The target is a polymerase beta nucleotidyltransferase domain-containing protein from Candidatus Roizmanbacteria.

Target sequence: MDQKAISRELSLFISRVTADLPIRQIILFGSFAKNNGRYDSDIDLLMVGDFKINAIKDPTRILYDKYHDLETKHELHVIGLNMDDYENINDSITLASIRNTGKVIFSS

Starting nanobody binder, numbered sequentially along the chain: QVQLQESGGGLVQPGGSLRLSCAASGTDDDLDFMGWYRQAPGKERELVASIIGEDATNYAESVEGRFTISRDNVKNTLYLQMNSLKPEDTAMYYCRDWFTDSWGQGTQVTVSS

The predicted pose of the binder on its target:
Amino acid sequence: MDQKAISRELSLFISRVTADLPIRQIILFGSFAKNNGRYDSDIDLLMVGDFKINAIKDPTRILYDKYHDLETKHELHVIGLNMDDYENINDSITLASIRNTGKVIFSS
Amino acid sequence: QVQLQESGGGLVQPGGSLRLSCAASGTDDDLDFMGWYRQAPGKERELVASIIGEDATNYAESVEGRFTISRDNVKNTLYLQMNSLKPEDTAMYYCRDWFTDSWGQGTQVTVSS
């Protein structure tokens, strides 16, 4: 596992998205977050933001546009979610897992 | 497995300053995937500041402009400089390495007259 490559790739991506988009939290989840990070593990990120109030209808697509051209050692899988949806959707097993076991690595 | 030890907490008056240290051992890697968290009595633990890679630092809104995260990779130590302290900053402060999911034991900061 190449810690310096991971931190550099995340630093670049986070800088791009937080400069242009109204990000409130970034949450690391999935197998990488659970210290099951094998050499080839994907990096799963949930980006929670004020997308709806800023007229961003498809935050996951906008986020993909920010990283799809990055040459990265690990694949990034990024989900964008409006803050209201993150707070109020209670019937998703995935969101319940993220709330309970995810690592908040950015907050504004 | 990395081991983390916080220090530098204490009792301070409002408006005062403290510098917290988080000494890391058991790793040769740079301290570049880490954060400071705090937990006040009766509240959940919250992220206060983070450092990712060389240049990505981030701060919770409640501490922006007052706190500064930094590191010294020669000493393997992460720092949190805390200025203009308020009673609301009273909490147990923890450092965390996200790569190994390691926590320190915590250091208490109390801001009171």

All structures and effects on binding described here are a computer model's predictions, and none has been measured.

## Step 1: Tyr59Thr + Phe99Val

The binder's Tyr59, in CDR2, only grazes the target's Ser107 and Ser108, while Phe99, in CDR3, rests against the target's Gln3, Ile6 and Phe32. With Tyr59Thr + Phe99Val applied, predicted binding is greatly reduced, and the starting design stays. The model finds no convincing placement for the variant. Valine may be too small to fill the space phenylalanine occupied, but either mutation could be responsible.

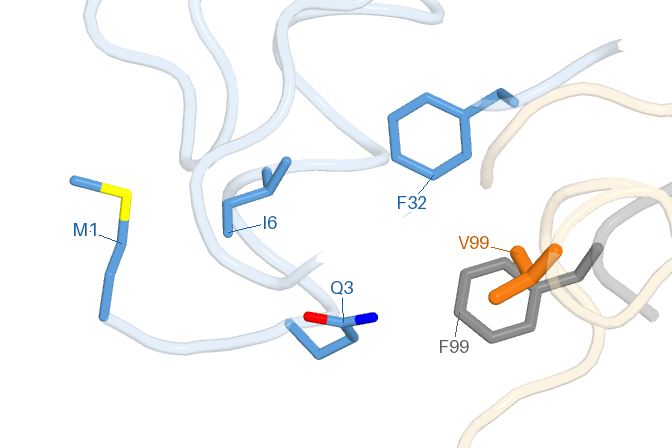
Phe99Val beside the target's Gln3, Ile6 and Phe32, with the old side chain gray, the new one orange and target residues blue. The close-ups each come from a single predicted structure, whose polar contacts are dashed; the text follows the consensus of the predictions, so the two can differ.

## Step 2: Asp30Trp

Asp30, in the binder's CDR1, forms a salt bridge with Lys4 on a target helix. Carrying Asp30Trp, the binder is expected to interact far more weakly than the starting design, so the mutation is dropped. No reliable complex emerges. Tryptophan removes the negative charge and puts a bulky ring beside the lysine, and both probably hurt.

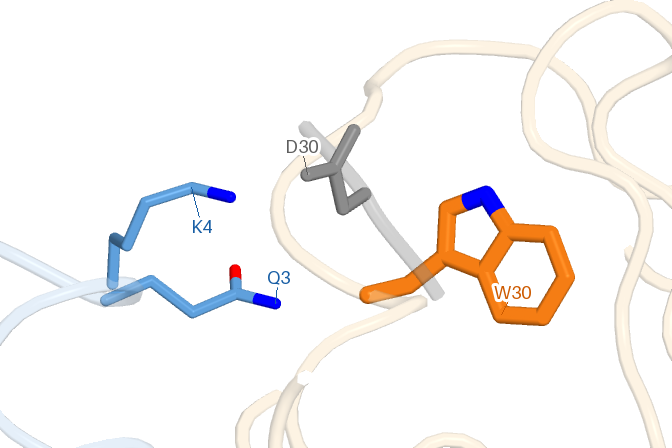
Asp30Trp laid onto the earlier design's pose, near the target's Gln3 and Lys4.

## Step 3: Trp98Phe + Phe99Trp

In CDR3, Trp98 lies against the target's Lys103 and Ile105 and makes a backbone hydrogen bond to Lys103. Its neighbor Phe99 covers the target's Gln3, Ile6 and Phe32. The prediction for Trp98Phe + Phe99Trp is an improvement, and the pair is carried forward.

Phe98 keeps the hydrogen bond and the Ile105 contact, though it stops leaning on Lys103. Trp99 retains the old partners and adds the target's Ser7 and Tyr39. Elsewhere, the binder's Asp30 loses its salt bridge and Asp29 gains one with the target's Lys34. Broader coverage by the larger ring at 99 is a plausible explanation, although neither mutation is tried alone.

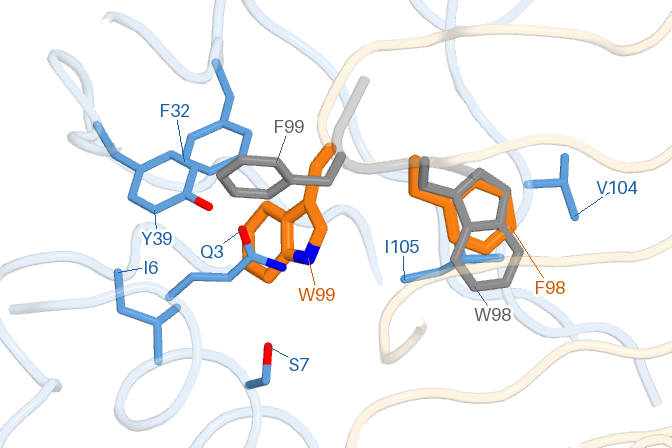
Trp98Phe + Phe99Trp among the target's Gln3, Ile6, Ser7, Phe32, Tyr39 and Ile105.

## Step 4: Asp30Asn

In the best design so far, the binder's Asp30 just brushes the target's Gln3 and Lys4. In the Asp30Asn variant, the modelled hold on the target is weaker, and aspartate stays. Asn30 still skims Lys4, but the binder's Asp29 and Asp32 lose their contacts with the target's Gln3, and the Asp29 salt bridge goes too. Asparagine is nearly the same shape as aspartate, which suggests that negative charge helps here even without a close ion pair.

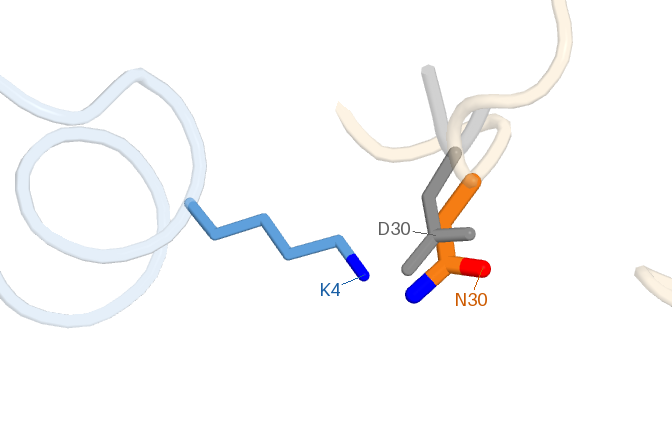
Asp30Asn next to the target's Lys4.

## Step 5: Tyr59Phe

Tyr59 sits at the edge of the interface, in faint contact with the target's Ser107. With Tyr59Phe applied, binding is predicted to fall, so tyrosine is retained. Phe59 touches Ser107 just as lightly, and the same CDR1 contacts disappear as in step 4. The contacts do not explain why removing this hydroxyl matters.

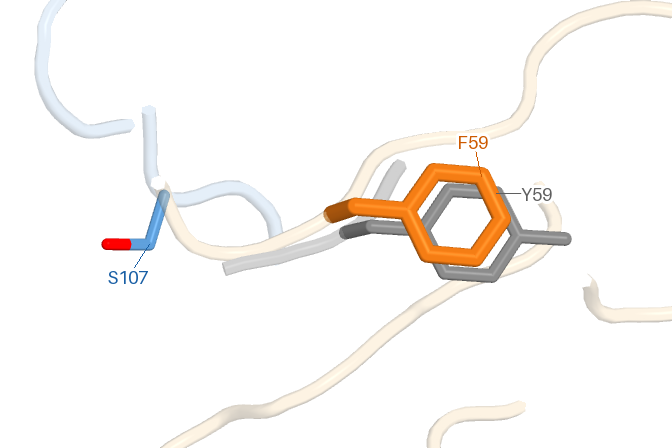
Tyr59Phe next to the target's Ser107.

## Step 6: Ile52Phe

The binder's Ile52, in CDR2, nestles between a target helix (Leu10, Ser11 and Ile14) and Ile105 on a target strand, with a backbone hydrogen bond to Ser11. Carrying Ile52Phe, the binder forms a much weaker predicted interaction than the best design so far, and the mutation is discarded.

Phe52 keeps the hydrogen bond, Ile14 and Ile105, but no longer fits against Leu10 or Ser11. The same CDR1 contacts vanish again. Both side chains are hydrophobic, so the problem is probably shape: a flat ring may not settle where a compact, branched chain does.

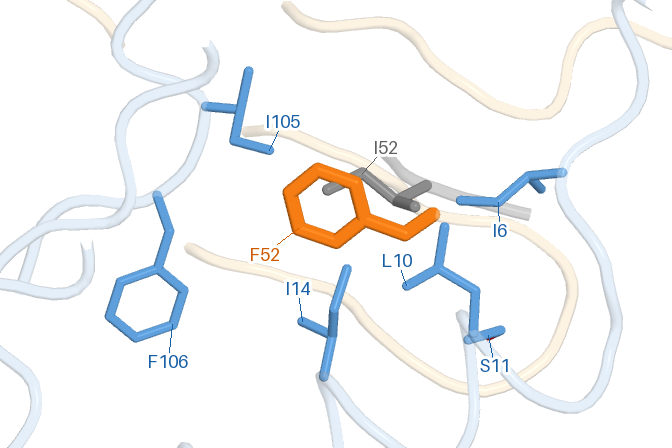
Ile52Phe among the target's Leu10, Ser11, Ile14 and Ile105.

## Step 7: Ala56Val

Ala56, also in CDR2, touches the target's Ser11 and hydrogen bonds to it through the backbone. Ala56Val comes out as a computed improvement on the best design so far and is kept.

Val56 preserves both interactions and reaches the target's Ile14 and Phe106. Its two extra methyl groups likely cover hydrophobic surface that alanine left open. Other contacts reshuffle: the binder's Asp30 regains its salt bridge with the target's Lys4, while Asp29 loses its own and Trp99 slips away from the target's Tyr39.

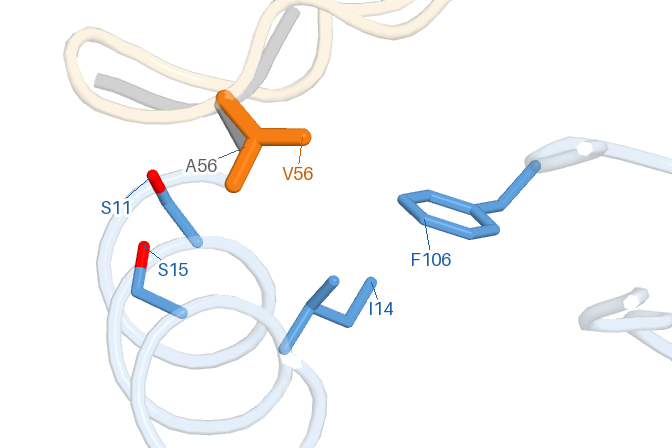
Ala56Val with the target's Ser11, Ile14, Ser15 and Phe106.

## Step 8: Glu54Asp

The binder's Glu54, in CDR2, makes only glancing contact with the target's Ser11. In the Glu54Asp variant, the predicted hold is essentially unchanged, so glutamate stays. Asp54 forms a salt bridge with the target's Lys4, but the binder's positively charged Arg71 also ends up near that lysine. The two effects may offset each other, or the length of this acidic side chain may simply matter little.

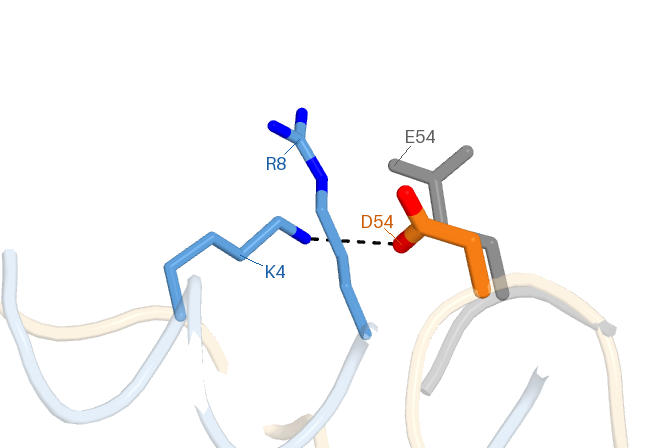
Glu54Asp near the target's Lys4 and Arg8.

## Step 9: Val56His + Phe98Thr

Val56 sits against the target's Ser11, Ile14 and Phe106, while Phe98 covers the target's Ile105 and makes a backbone hydrogen bond to Lys103. With Val56His + Phe98Thr applied, expected binding drops sharply, and neither mutation is kept. The model cannot place the binder with confidence. Both mutations put more polar side chains against hydrophobic surface, a likely cost, though their shares cannot be separated.

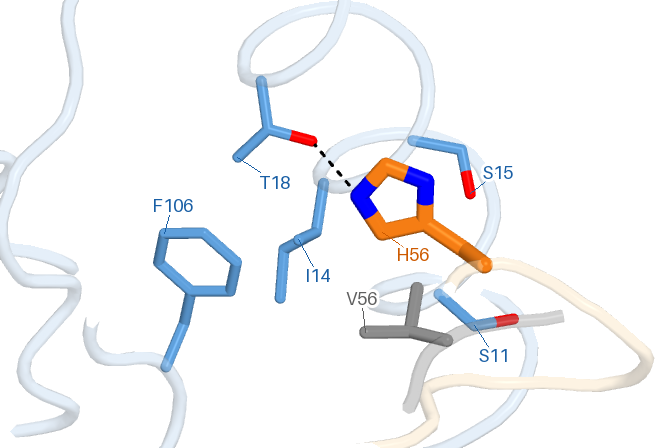
Val56His near the target's Ser11, Ile14, Ser15 and Phe106.

## Step 10: Ile52Phe

This mutation returns, now with Val56 in place. The binder's Ile52 contacts the target's Leu10, Ile14 and Ile105 and keeps its backbone bond to Ser11. Carrying Ile52Phe, the binder is predicted to interact far more weakly than the best design so far, so isoleucine remains.

Phe52 touches Ser11, Ile14 and Ile105 but again misses Leu10. The binder shifts on the target, and its Asp55 and Val56 lose their backbone bonds to Ser11. Two similar results strengthen the inference that the ring fits this site poorly.

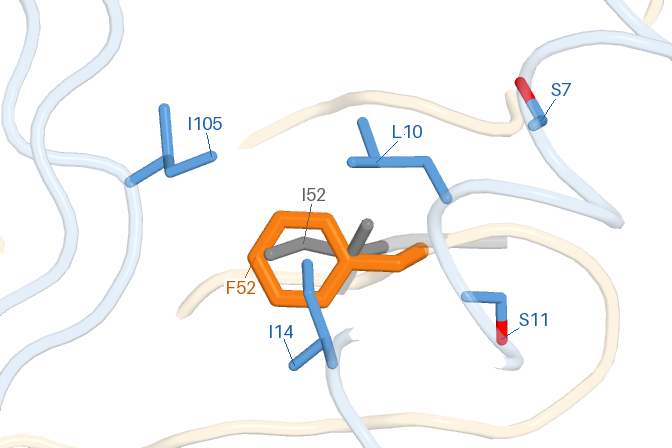
Ile52Phe with the target's Ser7, Leu10, Ser11, Ile14 and Ile105.

## Step 11: Phe33Ile + Val56Trp

Phe33, in the binder's CDR1, lies on a hydrophobic patch made of the target's Leu10, Leu28 and Ile105. Val56 meets the target's Ser11, Ile14 and Phe106. The modelled result of Phe33Ile + Val56Trp is a large regression, and the pair is set aside. No trustworthy binding arrangement appears. Isoleucine may underfill the first site, tryptophan may crowd the second, or both.

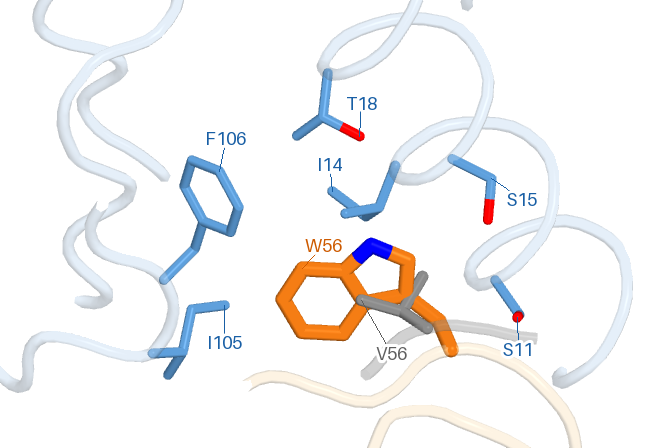
Val56Trp near the target's Ser11, Ile14, Thr18 and Phe106.

## Step 12: Gly53Pro

Gly53, in the binder's CDR2, passes lightly by the target's Ser7 and Ser11. In the Gly53Pro variant, the computed hold is far weaker, and glycine stays. The model settles on no dependable complex. Glycine takes little room and allows backbone angles that proline forbids, so the mutation may distort the loop or crowd the target helix.

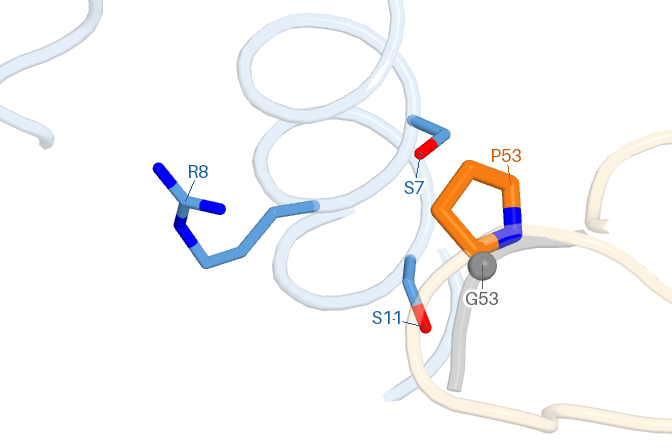
Gly53Pro laid onto the earlier design's pose, beside the target's Ser7, Arg8 and Ser11.

## Step 13: Phe33Trp

This time the binder's Phe33, which covers the target's Leu10, Leu28 and Ile105, is changed alone. With Phe33Trp applied, predicted binding is greatly reduced, and the mutation is not kept. The variant's position on the target is left uncertain. The site probably matches phenylalanine closely and cannot accommodate the wider indole ring.

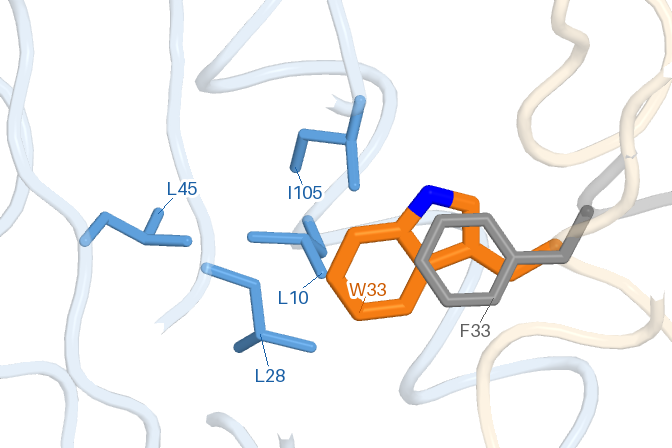
Phe33Trp among the target's Leu10, Leu28, Leu45 and Ile105.

## Step 14: Gly53Gln + Tyr59His

Both CDR2 residues have only slight contacts, Gly53 with the target's Ser7 and Ser11, and Tyr59 with its Ser107 and Ser108. Carrying Gly53Gln + Tyr59His, the binder has a much weaker modelled interaction than the best design so far, and both mutations are dropped.

Gln53 presses against Ser11 and hydrogen bonds to it, while His59 hardly reaches Ser107. The target's Lys4 trades its salt bridge from the binder's Asp30 to Asp97, and the binder's Asp32 loses its hydrogen bond to the target's Ser7. A side chain at 53 may disturb its surroundings, but position 59 has also been sensitive, so the cause stays open.

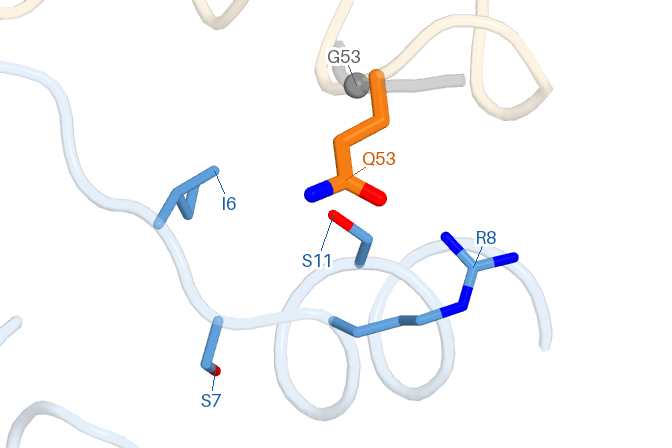
Gly53Gln beside the target's Ile6, Ser7, Arg8 and Ser11.

## Step 15: Asn58Arg

The binder's Asn58, in CDR2, rests on the target's Phe106 and hydrogen bonds to the backbone of Ser107. Asn58Arg is predicted to be a large regression from the best design so far, so asparagine remains. No credible placement is found. A short amide suits a nearby strand backbone, and the long, charged arginine probably cannot reproduce that geometry.

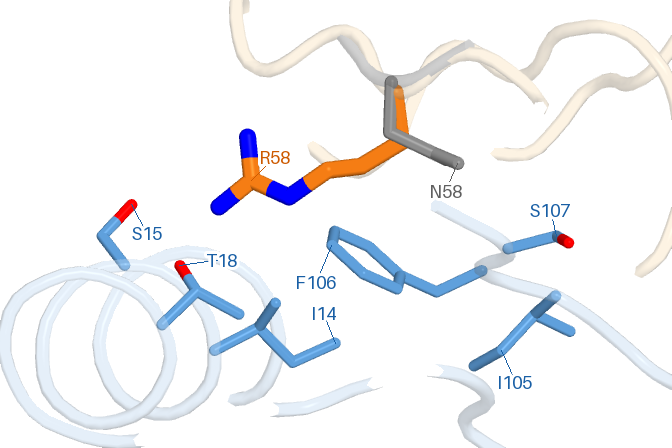
Asn58Arg laid onto the earlier design's pose, near the target's Ile14, Thr18, Phe106 and Ser107.

## Step 16: Trp99Glu

Trp99, in the binder's CDR3, spreads across the target's Gln3, Ile6, Ser7 and Phe32. In the Trp99Glu variant, the expected hold is far weaker, and tryptophan stays. The model offers no reliable complex. Glutamate likely fails to replace the broad ring surface, and burying its charge against Ile6 and Phe32 would be costly.

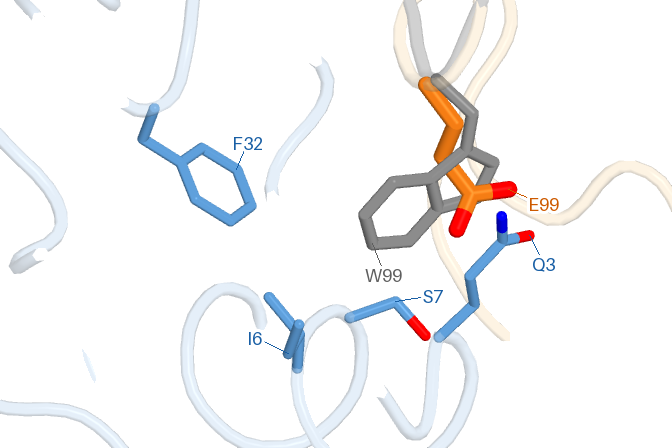
Trp99Glu laid onto the earlier design's pose, with the target's Gln3, Ile6, Ser7 and Phe32.

## Step 17: Asp55Leu

The binder's Asp55, in CDR2, contributes only a backbone hydrogen bond to the target's Ser11. With Asp55Leu applied, predicted binding is enhanced, and this variant becomes the best design so far.

Leu55 keeps the bond and lays its side chain along the target helix at Ser11, Leu12 and Ser15. The binder's Val56 now reaches Ser15 too, and gives up its backbone bond to Ser11 as Glu54 gains one. The likely benefit is that a charged side chain with no partner gives way to one that covers helix surface.

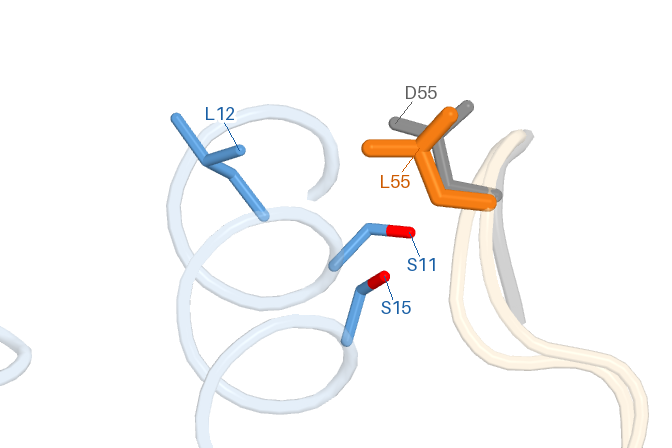
Asp55Leu against the target's Ser11, Leu12 and Ser15.

## Step 18: Asn58Arg

With Leu55 in place, the binder's Asn58 still contacts the target's Phe106 and bonds to the Ser107 backbone. Carrying Asn58Arg, the binder forms a far weaker computed interaction than the best design so far, and the mutation is discarded.

Arg58 hydrogen bonds to the target's Thr18 instead, and the whole binder moves. Its framework residues Tyr37 and Leu47 leave the target's Val104, with Tyr37 bonding to the Ser107 backbone, and its Phe33 loses the target's Leu28. Asparagine apparently helps keep the binder aligned along the strand.

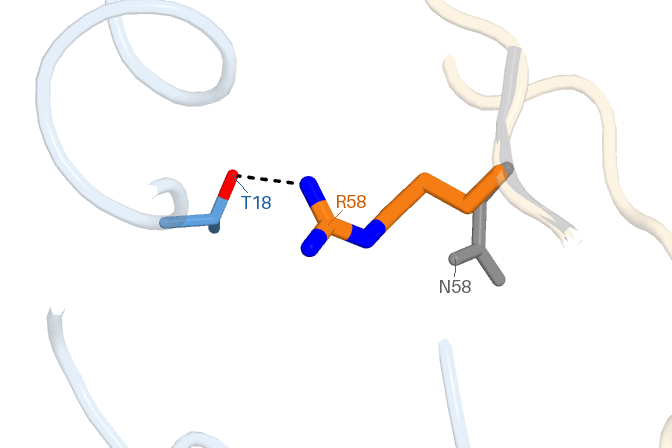
Asn58Arg and the target's Thr18, with the old binder laid onto the new pose.

## Step 19: Glu54Asp

The binder's Glu54 now makes a backbone hydrogen bond to the target's Ser11. The prediction for Glu54Asp is no real change from the best design so far, so glutamate is retained. Asp54 makes the same bond, and the salt bridge of step 8 does not appear. Since the contact uses the backbone, either acidic side chain seems to serve.

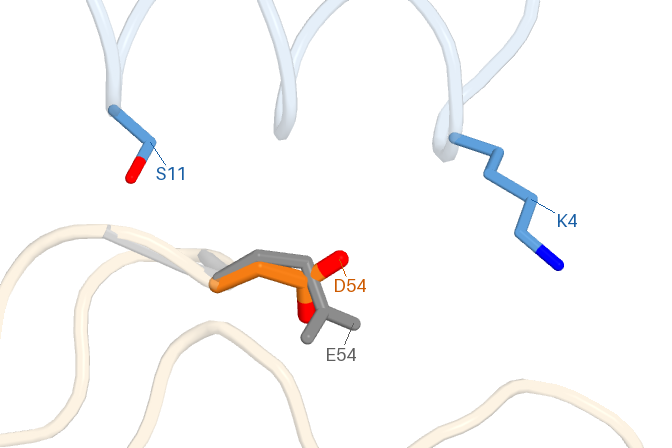
Glu54Asp near the target's Lys4 and Ser11.

## What this target wants

The best design overall comes from step 17 and carries Asp55Leu + Ala56Val + Trp98Phe + Phe99Trp. It has a confidently modelled interface and is predicted to bind far better than the starting design.

Final sequence: QVQLQESGGGLVQPGGSLRLSCAASGTDDDLDFMGWYRQAPGKERELVASIIGELVTNYAESVEGRFTISRDNVKNTLYLQMNSLKPEDTAMYYCRDFWTDSWGQGTQVTVSS

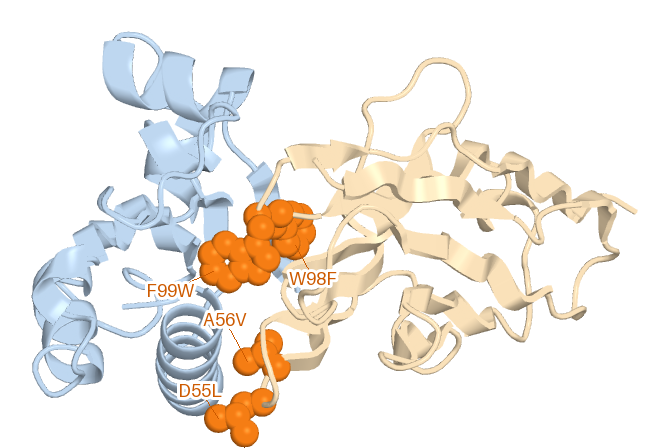
The final complex, with the target pale blue, the binder pale orange and the side chains that differ from the start as orange spheres.

The predictions favor closely fitted hydrophobic side chains between the target's first helix and the strand around its Ile105. On the binder, that means phenylalanine at 33 and isoleucine at 52, both against the target's Leu10 and Ile105. Valine at 56 and leucine at 55 extend coverage along the helix. In CDR3, the favored pair is Phe98 on the target's Ile105 and Trp99 over its Ile6 and Phe32.

Polar contacts appear to set the alignment. The binder's Tyr37, Ser50 and Asn58 hydrogen bond to the target backbone at Val104, Ile105 and Ser107, though only Asn58 is varied here. The CDR2 backbone engages the target's Ser11, and an aspartate is preferred at binder position 30, facing the target's Lys4. Position 54 accepts either acid.

The predictions argue against larger rings at binder positions 33 and 52, arginine at 58, glutamate at 99 and removing the charge at 30. Large rings at 56 are suspect too, although they are only tried alongside other mutations. Gly53 and Tyr59 seem best left alone, even though they make little contact with the target.